Researcher: The target is a DUF721 domain-containing protein from the unclassified Parcubacteria group: MAWIDINKILKSVKSRPQIKDKLKEQIIKKYLQKKRGIRDIVFRKGTLKIKVESTGLFQELFLNKENFRKEINDYLKEDTVEEVVLKRG

The starting antibody Fv, with heavy (HC) and light (LC) chains each numbered sequentially, is: VH: QVQLVQSGGGVVQPRRSLRLSCAASGFSFSFFFMHWVRQAPGKGLEWVAVILGISGETYYADSVKGRFTVSRDNSKNTLYLQMNSLRAEDTSVYYCARLNYVRISRGRSSGMFDTWGQGTLVTVSS VL: QPVLTQPPSASGSPGQRVTISCSGSSSNIGSNDVNWYQQLPGTAPKLLIYSNNQRPSGVPDRFSGSKSGTSASLAISGLQSEDEAVYYCAAADSSRSYAWVFGGGTKLTVL

Here is the predicted structure of the unmutated complex.
């Protein structure tokens, strides 16, 4: 898994919050690209919204949201994701 | 009931291999960090290895790196520890444990080993 | 050998209070929450304290934990004979990805 220095990237665009959110969103999408059944990933203002294709995966993620959030934030090297919102599609 | 049931231990000769199993039930196995912790006879607990939930990445204590491999089969809710090139100092009771994170405050989580298997004895002797 | 330092033994009489210390470094206890585990003879460890001072459901309030700097303490008040066990402190190790470290264990004897 390639490591990305998000802090270096964000400093180059520091005065535009929506651009920082879009960059963080792309990094999260890359991290989750191997996890099947997750799509429509959106990140804005600390909230990660994802669409989950099956009821089984929805239930697994719903019960384990904190472990999921922790692993994503570890990849980002900061506590960027404050909330995870799941949608069943 | 959240439960971890272990199997696969025994007596083996040095430089041989053994695979331990840890079957999970009562929780959504695929999103938890799963760990191995061992305890030599009469000694304390020593962390051995982890496999992450999302990425499946693995990390090891220096004492076992290159010899042990953690894997998981989510279709069977089972965690494995493949132990190669076994040495006498690997003699231990091996525990699998679930690392759970709970939210303490905004943006802060705390980890804990909230569920342990019953332990599996591995004895390496000639 | 163990990364976190605990006294090898402790003792007290029924009804008394005992404390068990745990000493680490900036990379473990100094940067991360401390857990305590109780291990009764012949059994797996059991979570006793998490997040420095929190008790999981079913753990009596006579068990309490604290953390200061790079050290932690487990206090057991109102000692009972069933408290006779080995107690381990534990913390994540920020110097290595996802690693955990344990104390050497303290064998508590109830006199």
């Amino acid at each position: 898994m390639a490591w990305i220095d998000i802090n270096k990237i964000l400093k180059s665009v520091k005065s535009r919050p929506q651009i920082k959110d879009k960059l963080k969103e792309q990094i999260i999408k890359k991290y989750l690209q191997k996890k099947r059944g997750i799509r429509d990933i959106v990140f804005r203002k600390g909230t990660l919204k994802i669409k989950v294709e099956s009821t089984g995966l929805f239930q697994e993620l719903f019960l384990n949201k904190e472990n999921f959030r922790k692993e994503i934030n570890d990849y980002l090297k900061e506590d960027t994701v404050e909330e995870v919102v799941l949608k069943r599609g | 009931q959240v439960q971890l049931v272990q199997s696969g231990g025994g007596v083996v000769q040095p430089r041989r291999s053994l695979r331990l199993s840890c079957a999970a039930s009562g929780f959504s196995f695929s999103f938890f960090f799963m760990h191995w912790v061992r305890q030599a006879p009469g000694k304390g607990l020593e962390w051995v290895a982890v496999i992450l939930g999302i990425s499946g990445e693995t990390y090891y204590a220096d004492s076992v790196k290159g010899r042990f491999t953690v894997s998981r089969d989510n279709s069977k809710n089972t965690l494995y520890l493949q132990m190669n090139s076994l040495r006498a100092e690997d003699t231990s009771v091996y525990y699998c444990a679930r690392l759970n994170y709970v939210r303490i405050s905004r943006g802060r989580s705390s980890g804990m080993f909230d569920t342990w298997g019953q332990g599996t004895l591995v004895t390496v002797s000639s | 050998q163990p990364v976190l330092t605990q006294p090898p033994s402790a003792s007290g009489s029924p009804g008394q209070r005992v404390t068990i210390s745990c000493s680490g470094s900036s990379s473990n206890i100094g940067s991360n929450d401390v857990n305590w585990y109780q291990q009764l003879p012949g059994t797996a460890p059991k979570l006793l304290i998490y997040s420095n001072n929190q008790r999981p459901s079913g753990v009596p309030d006579r068990f309490s934990g604290s953390k200061s700097g790079t050290s932690a303490s487990l206090a057991i008040s109102g000692l009972q004979s069933e408290d006779e066990a080995v107690y381990y402190c534990a913390a994540a190790d920020s110097s290595r990805s996802y690693a955990w470290v344990f104390g050497g264990g303290t064998k508590l004897t109830v006199l």

Modeller: All structures and binding effects here are computed predictions, not measurements.

Researcher: Does the antibody bind more tightly or loosely with HC glycine 53 to tyrosine, serine 55 to tryptophan and arginine 103 to histidine?

Modeller: More loosely, by prediction. Originally, HC Gly53 and Ser55 in CDR-H2 hydrogen-bond to target Glu71, and HC Arg103 in CDR-H3 forms a salt bridge with target Glu83. This candidate cannot be placed reliably, so its contacts offer no explanation.

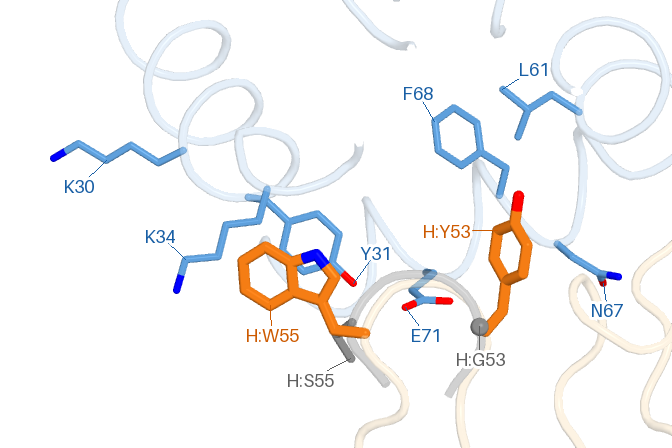
HC serine 55 to tryptophan and glycine 53 to tyrosine near target Tyr31 and Glu71, with old side chains gray, new ones orange and target residues blue. Each close-up shows one of several predicted models, with close polar atoms joined by dashes; the description keeps to bonds found in a majority of the models.

Researcher: How would binding shift with HC serine 28 to phenylalanine?

Modeller: It is predicted to stay about the same. In CDR-H1, serine touches target Glu60, while phenylalanine also reaches Gly56, Gln59 and Asn64, without evident benefit. The start remains the working design.

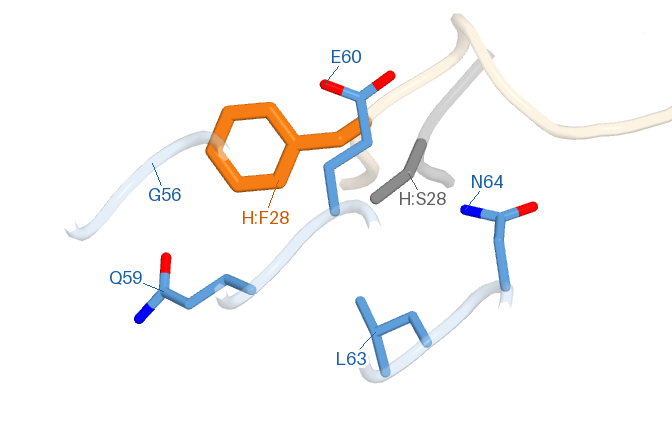
HC serine 28 to phenylalanine near target Gly56, Gln59 and Glu60.

Researcher: Is HC serine 55 to leucine likely to strengthen binding?

Modeller: Yes, by prediction, and it enters the working design. Leucine gives up serine's hydrogen bonds to target Glu71, keeps Tyr31 and adds Lys34 and Lys35. Nonpolar packing against the ring and the lysine stems plausibly outweighs the lost bonds.

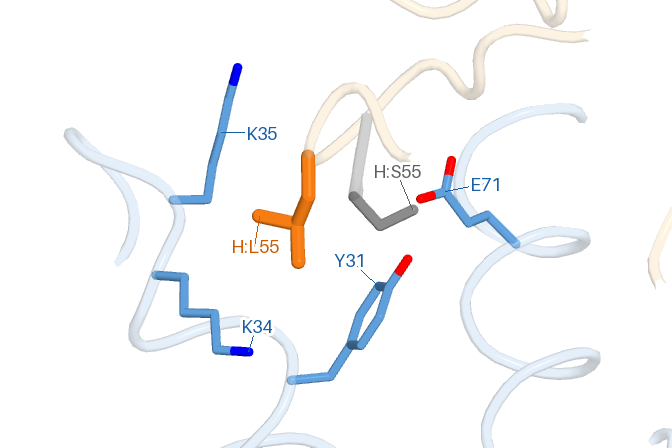
HC serine 55 to leucine near target Tyr31, Lys34 and Lys35.

Researcher: Do HC leucine 52 to arginine, glycine 53 to methionine, isoleucine 54 to phenylalanine and glycine 107 to arginine strengthen or weaken the complex?

Modeller: They strengthen the modelled complex, and all carry forward. HC Arg52 replaces packing with a salt bridge to target Glu71, and HC Arg107 adds one to target Glu82. HC Met53 lies against target Asn67 and Glu71, and HC Phe54 retains target Tyr31, Lys35 and Phe68. Charge pairing may help, though no mutation is isolated.

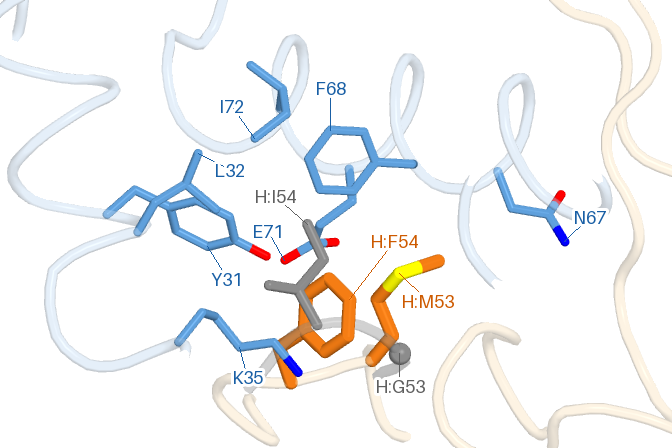
HC isoleucine 54 to phenylalanine and glycine 53 to methionine near target Tyr31, Phe68 and Glu71.

Researcher: Which way, if any, would HC serine 28 to glutamine, phenylalanine 32 to tryptophan, phenylalanine 33 to glycine and arginine 106 to histidine move binding?

Modeller: Sharply downward, in the prediction. HC Gly33 loses the ring's contact with target Glu71, and HC His106 the salt bridge to target Glu82. HC Gln28 and Trp32 engage target Glu60, apparently without compensating.

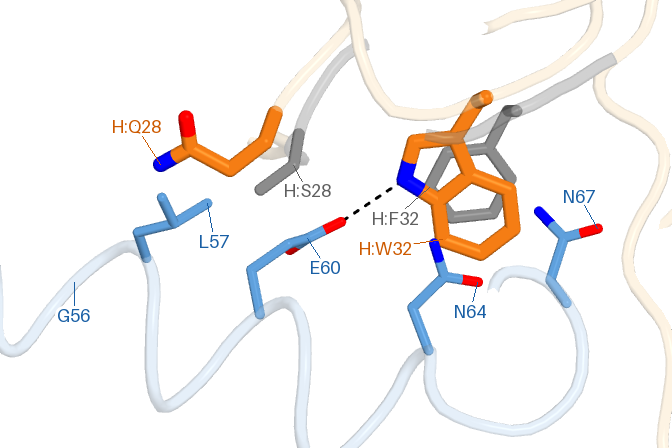
HC phenylalanine 32 to tryptophan and serine 28 to glutamine near target Glu60 and Asn64, with the old binder overlaid on the new pose.

Researcher: Is binding tighter or looser with HC serine 28 to lysine, phenylalanine 33 to asparagine, asparagine 100 to serine and arginine 107 to tyrosine?

Modeller: Much looser, as computed. Hydrogen bonds replace HC Phe33's packing against target Glu71 and HC Arg107's salt bridge to target Glu82, and may be poor substitutes. HC Ser100 also loses asparagine's bond to target Asn67.

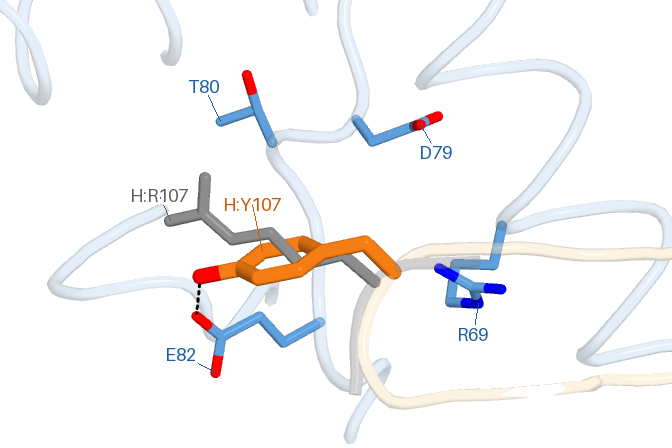
HC arginine 107 to tyrosine near target Arg69, Asp79 and Glu82.

Researcher: How would binding respond to HC phenylalanine 32 to histidine with LC arginine 96 to asparagine?

Modeller: It is expected to strengthen, and both join the working design. HC His32 trades packing against target Asn67 for a hydrogen bond to Asn64, which may suit this polar patch. LC position 96, in CDR-L3, has no lasting contact either way, but its contribution cannot be excluded.

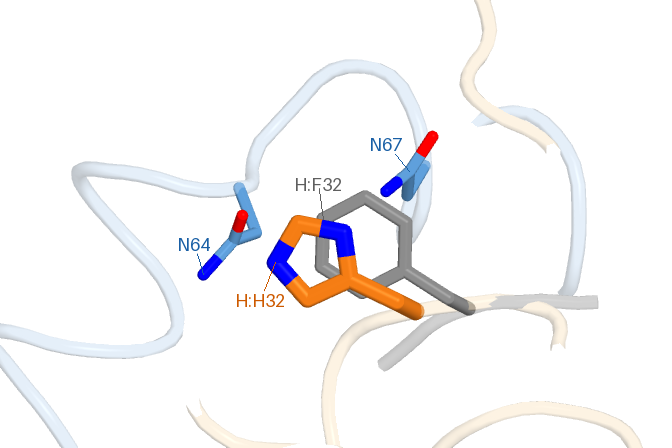
HC phenylalanine 32 to histidine near target Asn64 and Asn67.

Researcher: Are HC phenylalanine 33 to alanine and LC tyrosine 98 to proline likely to help?

Modeller: No, predicted binding weakens. HC Phe33 rests against target Asn67 and Glu71, and LC Tyr98 against target Asp74. Neither replacement maintains contact, so lost packing is a plausible cause.

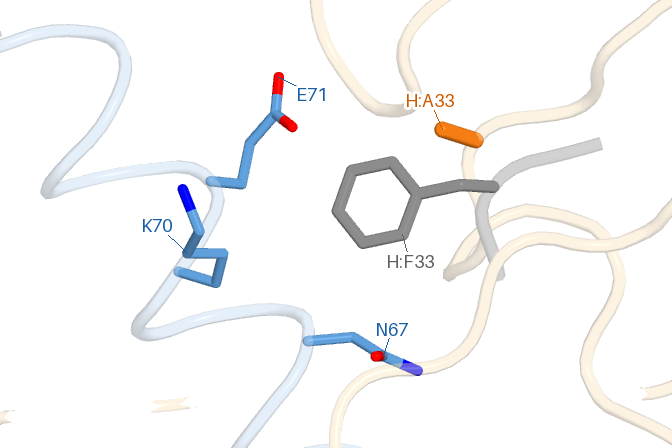
HC phenylalanine 33 to alanine near target Asn67 and Glu71.

Researcher: Do HC serine 28 to leucine, histidine 32 to glutamine and tyrosine 101 to serine strengthen or weaken the complex?

Modeller: They greatly weaken it in the model. HC Leu28 gains packing, and HC Gln32 and Ser101 add hydrogen bonds to target Asn67. However, the tyrosine's contact with target Lys70 disappears, as do HC Met53's with target Phe68 and Glu71, which may matter more.

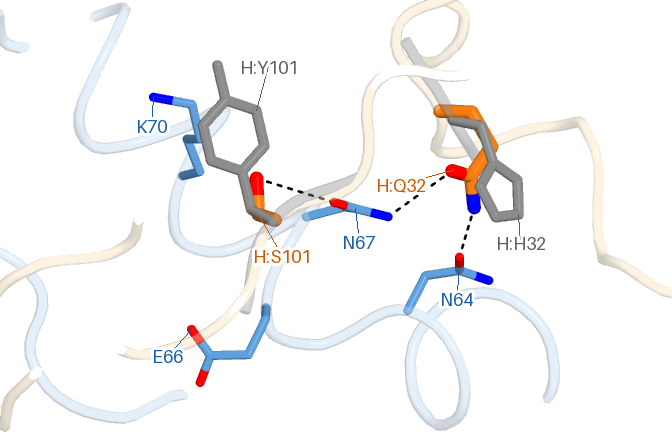
HC tyrosine 101 to serine and histidine 32 to glutamine near target Asn64, Asn67 and Lys70.

Researcher: In what direction, if any, would HC arginine 106 to serine move binding?

Modeller: Predicted binding stays about level, and the working design keeps arginine. Serine only grazes target Glu82, so the lost salt bridge seems dispensable, perhaps because HC Arg107 pairs with the same glutamate.

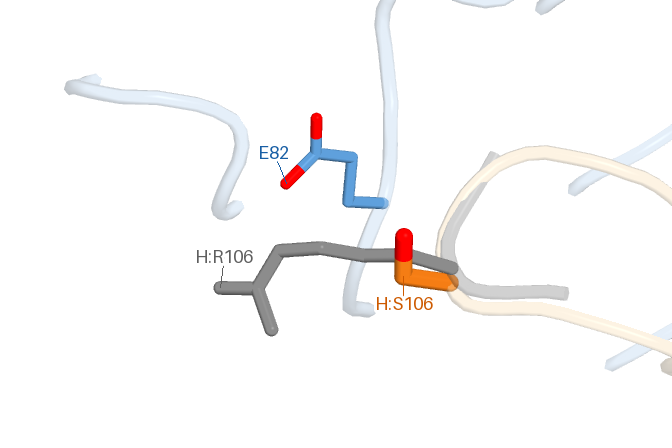
HC arginine 106 to serine near target Glu82.

Researcher: Does a candidate with HC arginine 52 to histidine, phenylalanine 54 to valine, leucine 55 to glutamine and arginine 107 to glutamine bind more tightly or loosely?

Modeller: Far more loosely, by prediction. The two arginines' salt bridges to target Glu71, Asp74 and Glu82 vanish, and the smaller HC Val54 misses target Leu32, Lys35 and Ile38. Both kinds of loss probably contribute.

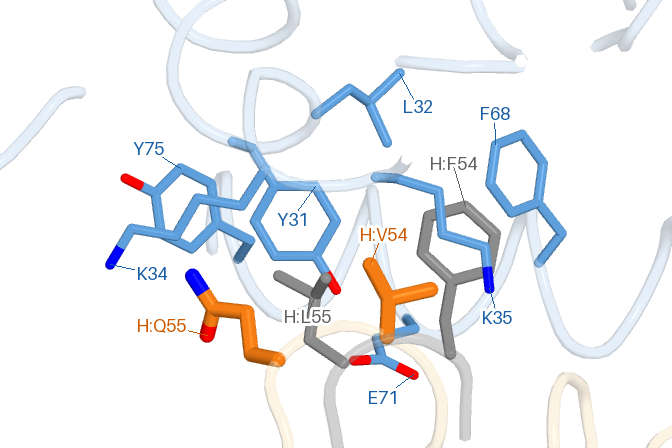
HC phenylalanine 54 to valine and leucine 55 to glutamine near target Tyr31, Phe68 and Tyr75.

Researcher: How would binding shift with HC leucine 55 to methionine, tyrosine 101 to isoleucine and valine 102 to lysine?

Modeller: It is predicted to weaken. HC Ile101 still reaches target Asn67 and Lys70, while HC Lys102 finds no stable partner. HC Met55 loses leucine's hold on target Tyr31 and Lys34, suggesting that shape matters there alongside hydrophobicity.

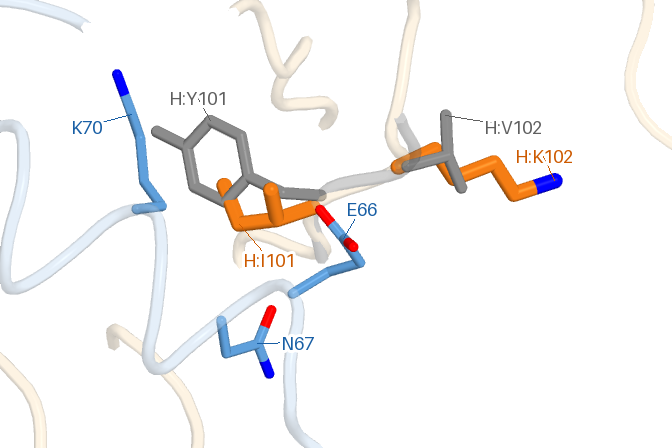
HC tyrosine 101 to isoleucine and valine 102 to lysine near target Glu66, Asn67 and Lys70.

Researcher: Are HC phenylalanine 33 to leucine, arginine 52 to glutamine and arginine 107 to methionine likely to strengthen binding?

Modeller: No, computed binding weakens. HC Leu33 and Gln52 only brush target Glu71. HC Met107 lies along target Asp79 through Glu82, but these neutral replacements cannot form the arginines' salt bridges, which may explain the decline.

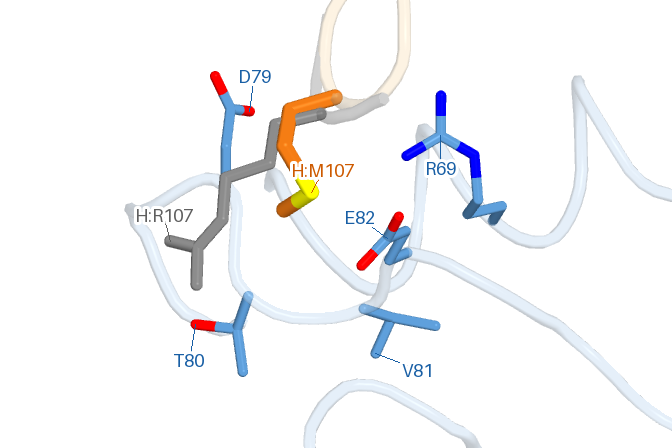
HC arginine 107 to methionine near target Asp79, Thr80, Val81 and Glu82.

Researcher: Does HC arginine 52 to serine alone strengthen or weaken the complex?

Modeller: It weakens the predicted complex. The salt bridges to target Glu71 and Asp74 go, and new backbone hydrogen bonds from HC positions 53 to 55 to target Glu71 apparently cannot replace them. This single mutation supports a long, positive side chain here.

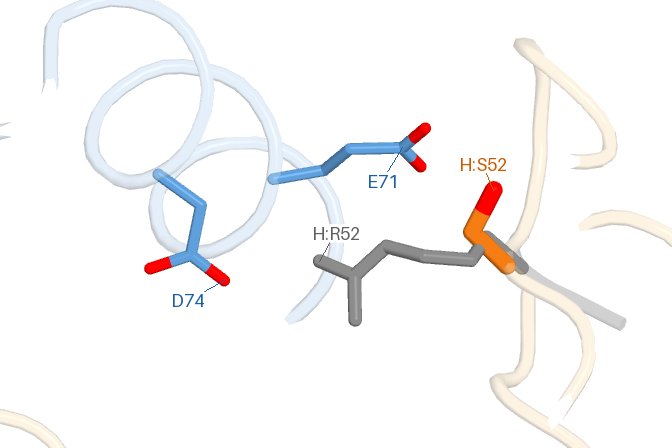
HC arginine 52 to serine near target Glu71 and Asp74.

Researcher: Which way would HC arginine 52 to tyrosine, leucine 55 to proline, tyrosine 101 to tryptophan and arginine 108 to isoleucine move binding?

Modeller: Steeply downward, as modelled. HC Tyr52 hydrogen-bonds to target Asp74 but lacks the charge, and HC Pro55 leaves target Tyr31 and Lys34. These seem the likelier causes, since HC Trp101 keeps tyrosine's contacts and HC Arg108 has little contact to lose.

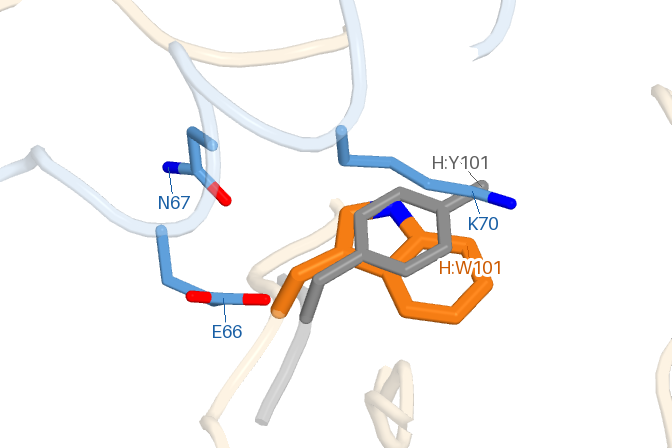
HC tyrosine 101 to tryptophan near target Glu66, Asn67 and Lys70.

Researcher: Is binding tighter or looser with HC phenylalanine 29 to isoleucine, LC aspartate 93 to alanine and LC tyrosine 98 to serine?

Modeller: Tighter, by prediction, and all three enter the working design. None of the new residues touches the target consistently. LC Tyr98's contact with target Asp74 goes while LC Asn96 gains one with target Lys77, so the contacts leave the improvement largely unexplained.

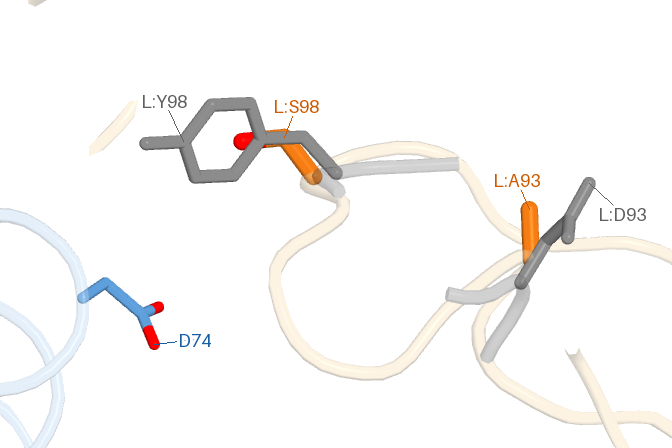
LC tyrosine 98 to serine and aspartate 93 to alanine, shown with target Asp74.

Researcher: How would binding change with HC histidine 32 to tyrosine, arginine 52 to lysine, methionine 53 to phenylalanine and leucine 55 to glycine?

Modeller: It is expected to weaken. Both new rings contact target Asn64, but HC Lys52 keeps only the salt bridge to target Asp74, and HC Gly55 loses packing against target Tyr31, Lys34 and Lys35. Either loss could be responsible.

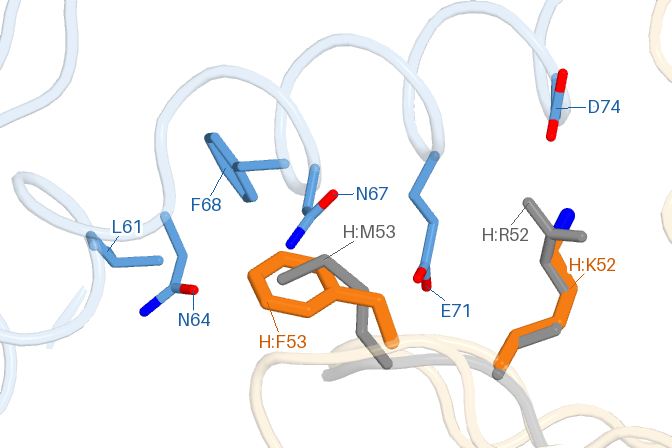
HC methionine 53 to phenylalanine and arginine 52 to lysine near target Phe68, Glu71 and Asp74.

Researcher: Are HC phenylalanine 54 to aspartate and serine 105 to tyrosine likely to strengthen binding?

Modeller: No, predicted binding is far weaker. HC Asp54 abandons the ring's contacts with target Leu32, Ile38, Leu61 and Phe68 and puts negative charge beside target Glu71. That mismatch probably dominates, as HC position 105 has little contact before or after.

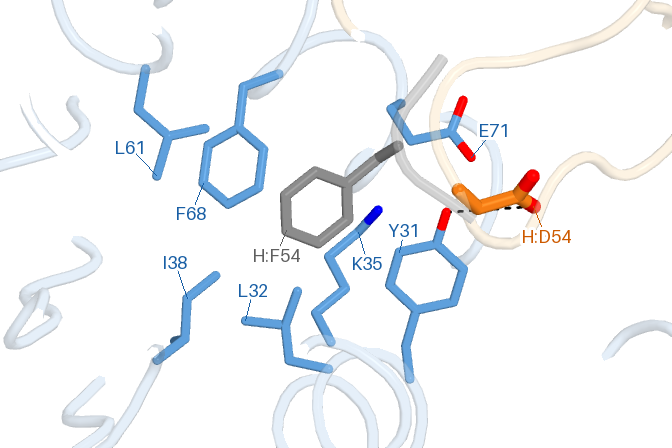
HC phenylalanine 54 to aspartate near target Tyr31, Leu32, Phe68 and Glu71.

Researcher: Which design is best overall?

Modeller: The current working design, predicted to bind far better than the start through a confidently modelled interface: VH: QVQLVQSGGGVVQPRRSLRLSCAASGFSISFHFMHWVRQAPGKGLEWVAVIRMFLGETYYADSVKGRFTVSRDNSKNTLYLQMNSLRAEDTSVYYCARLNYVRISRRRSSGMFDTWGQGTLVTVSS VL: QPVLTQPPSASGSPGQRVTISCSGSSSNIGSNDVNWYQQLPGTAPKLLIYSNNQRPSGVPDRFSGSKSGTSASLAISGLQSEDEAVYYCAAAASSNSSAWVFGGGTKLTVL

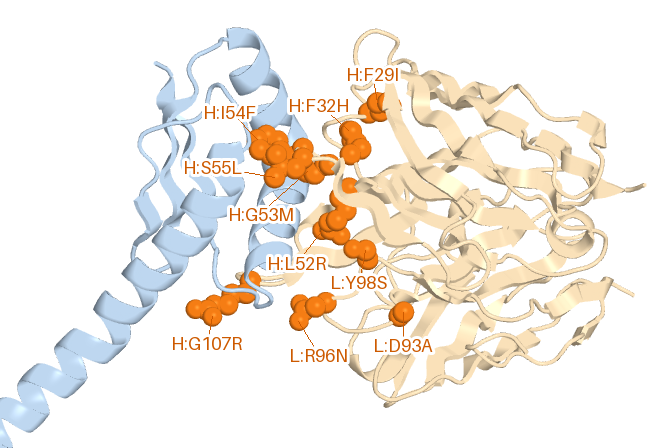
The final complex, with the target pale blue, the binder pale orange and side chains that differ from the start as orange spheres.

Researcher: What does this target want from a binder?

Modeller: The predictions favor nonpolar packing flanked by positive charge. HC Met53, Phe54 and Leu55 cover the patch around target Tyr31, Lys35 and Phe68, while HC Phe31 covers target Leu57 and Leu61. HC Arg52 pairs with target Glu71 and Asp74, HC Arg103 with target Glu66, and HC Arg107 with target Glu82. Target Asn64 and Asn67 appear to suit hydrogen-bonding partners such as HC His32 and Asn100, with rings alongside at HC positions 33 and 101.

Only HC Arg52 and Leu55 have support from single mutations; the rest is inferred from contacts and combined changes. The predictions argue against shrinking the rings at HC 33, 54 and 101, neutralizing HC 52 or 107, or placing an acid near target Glu71, and they show no reward for extra packing at HC 28.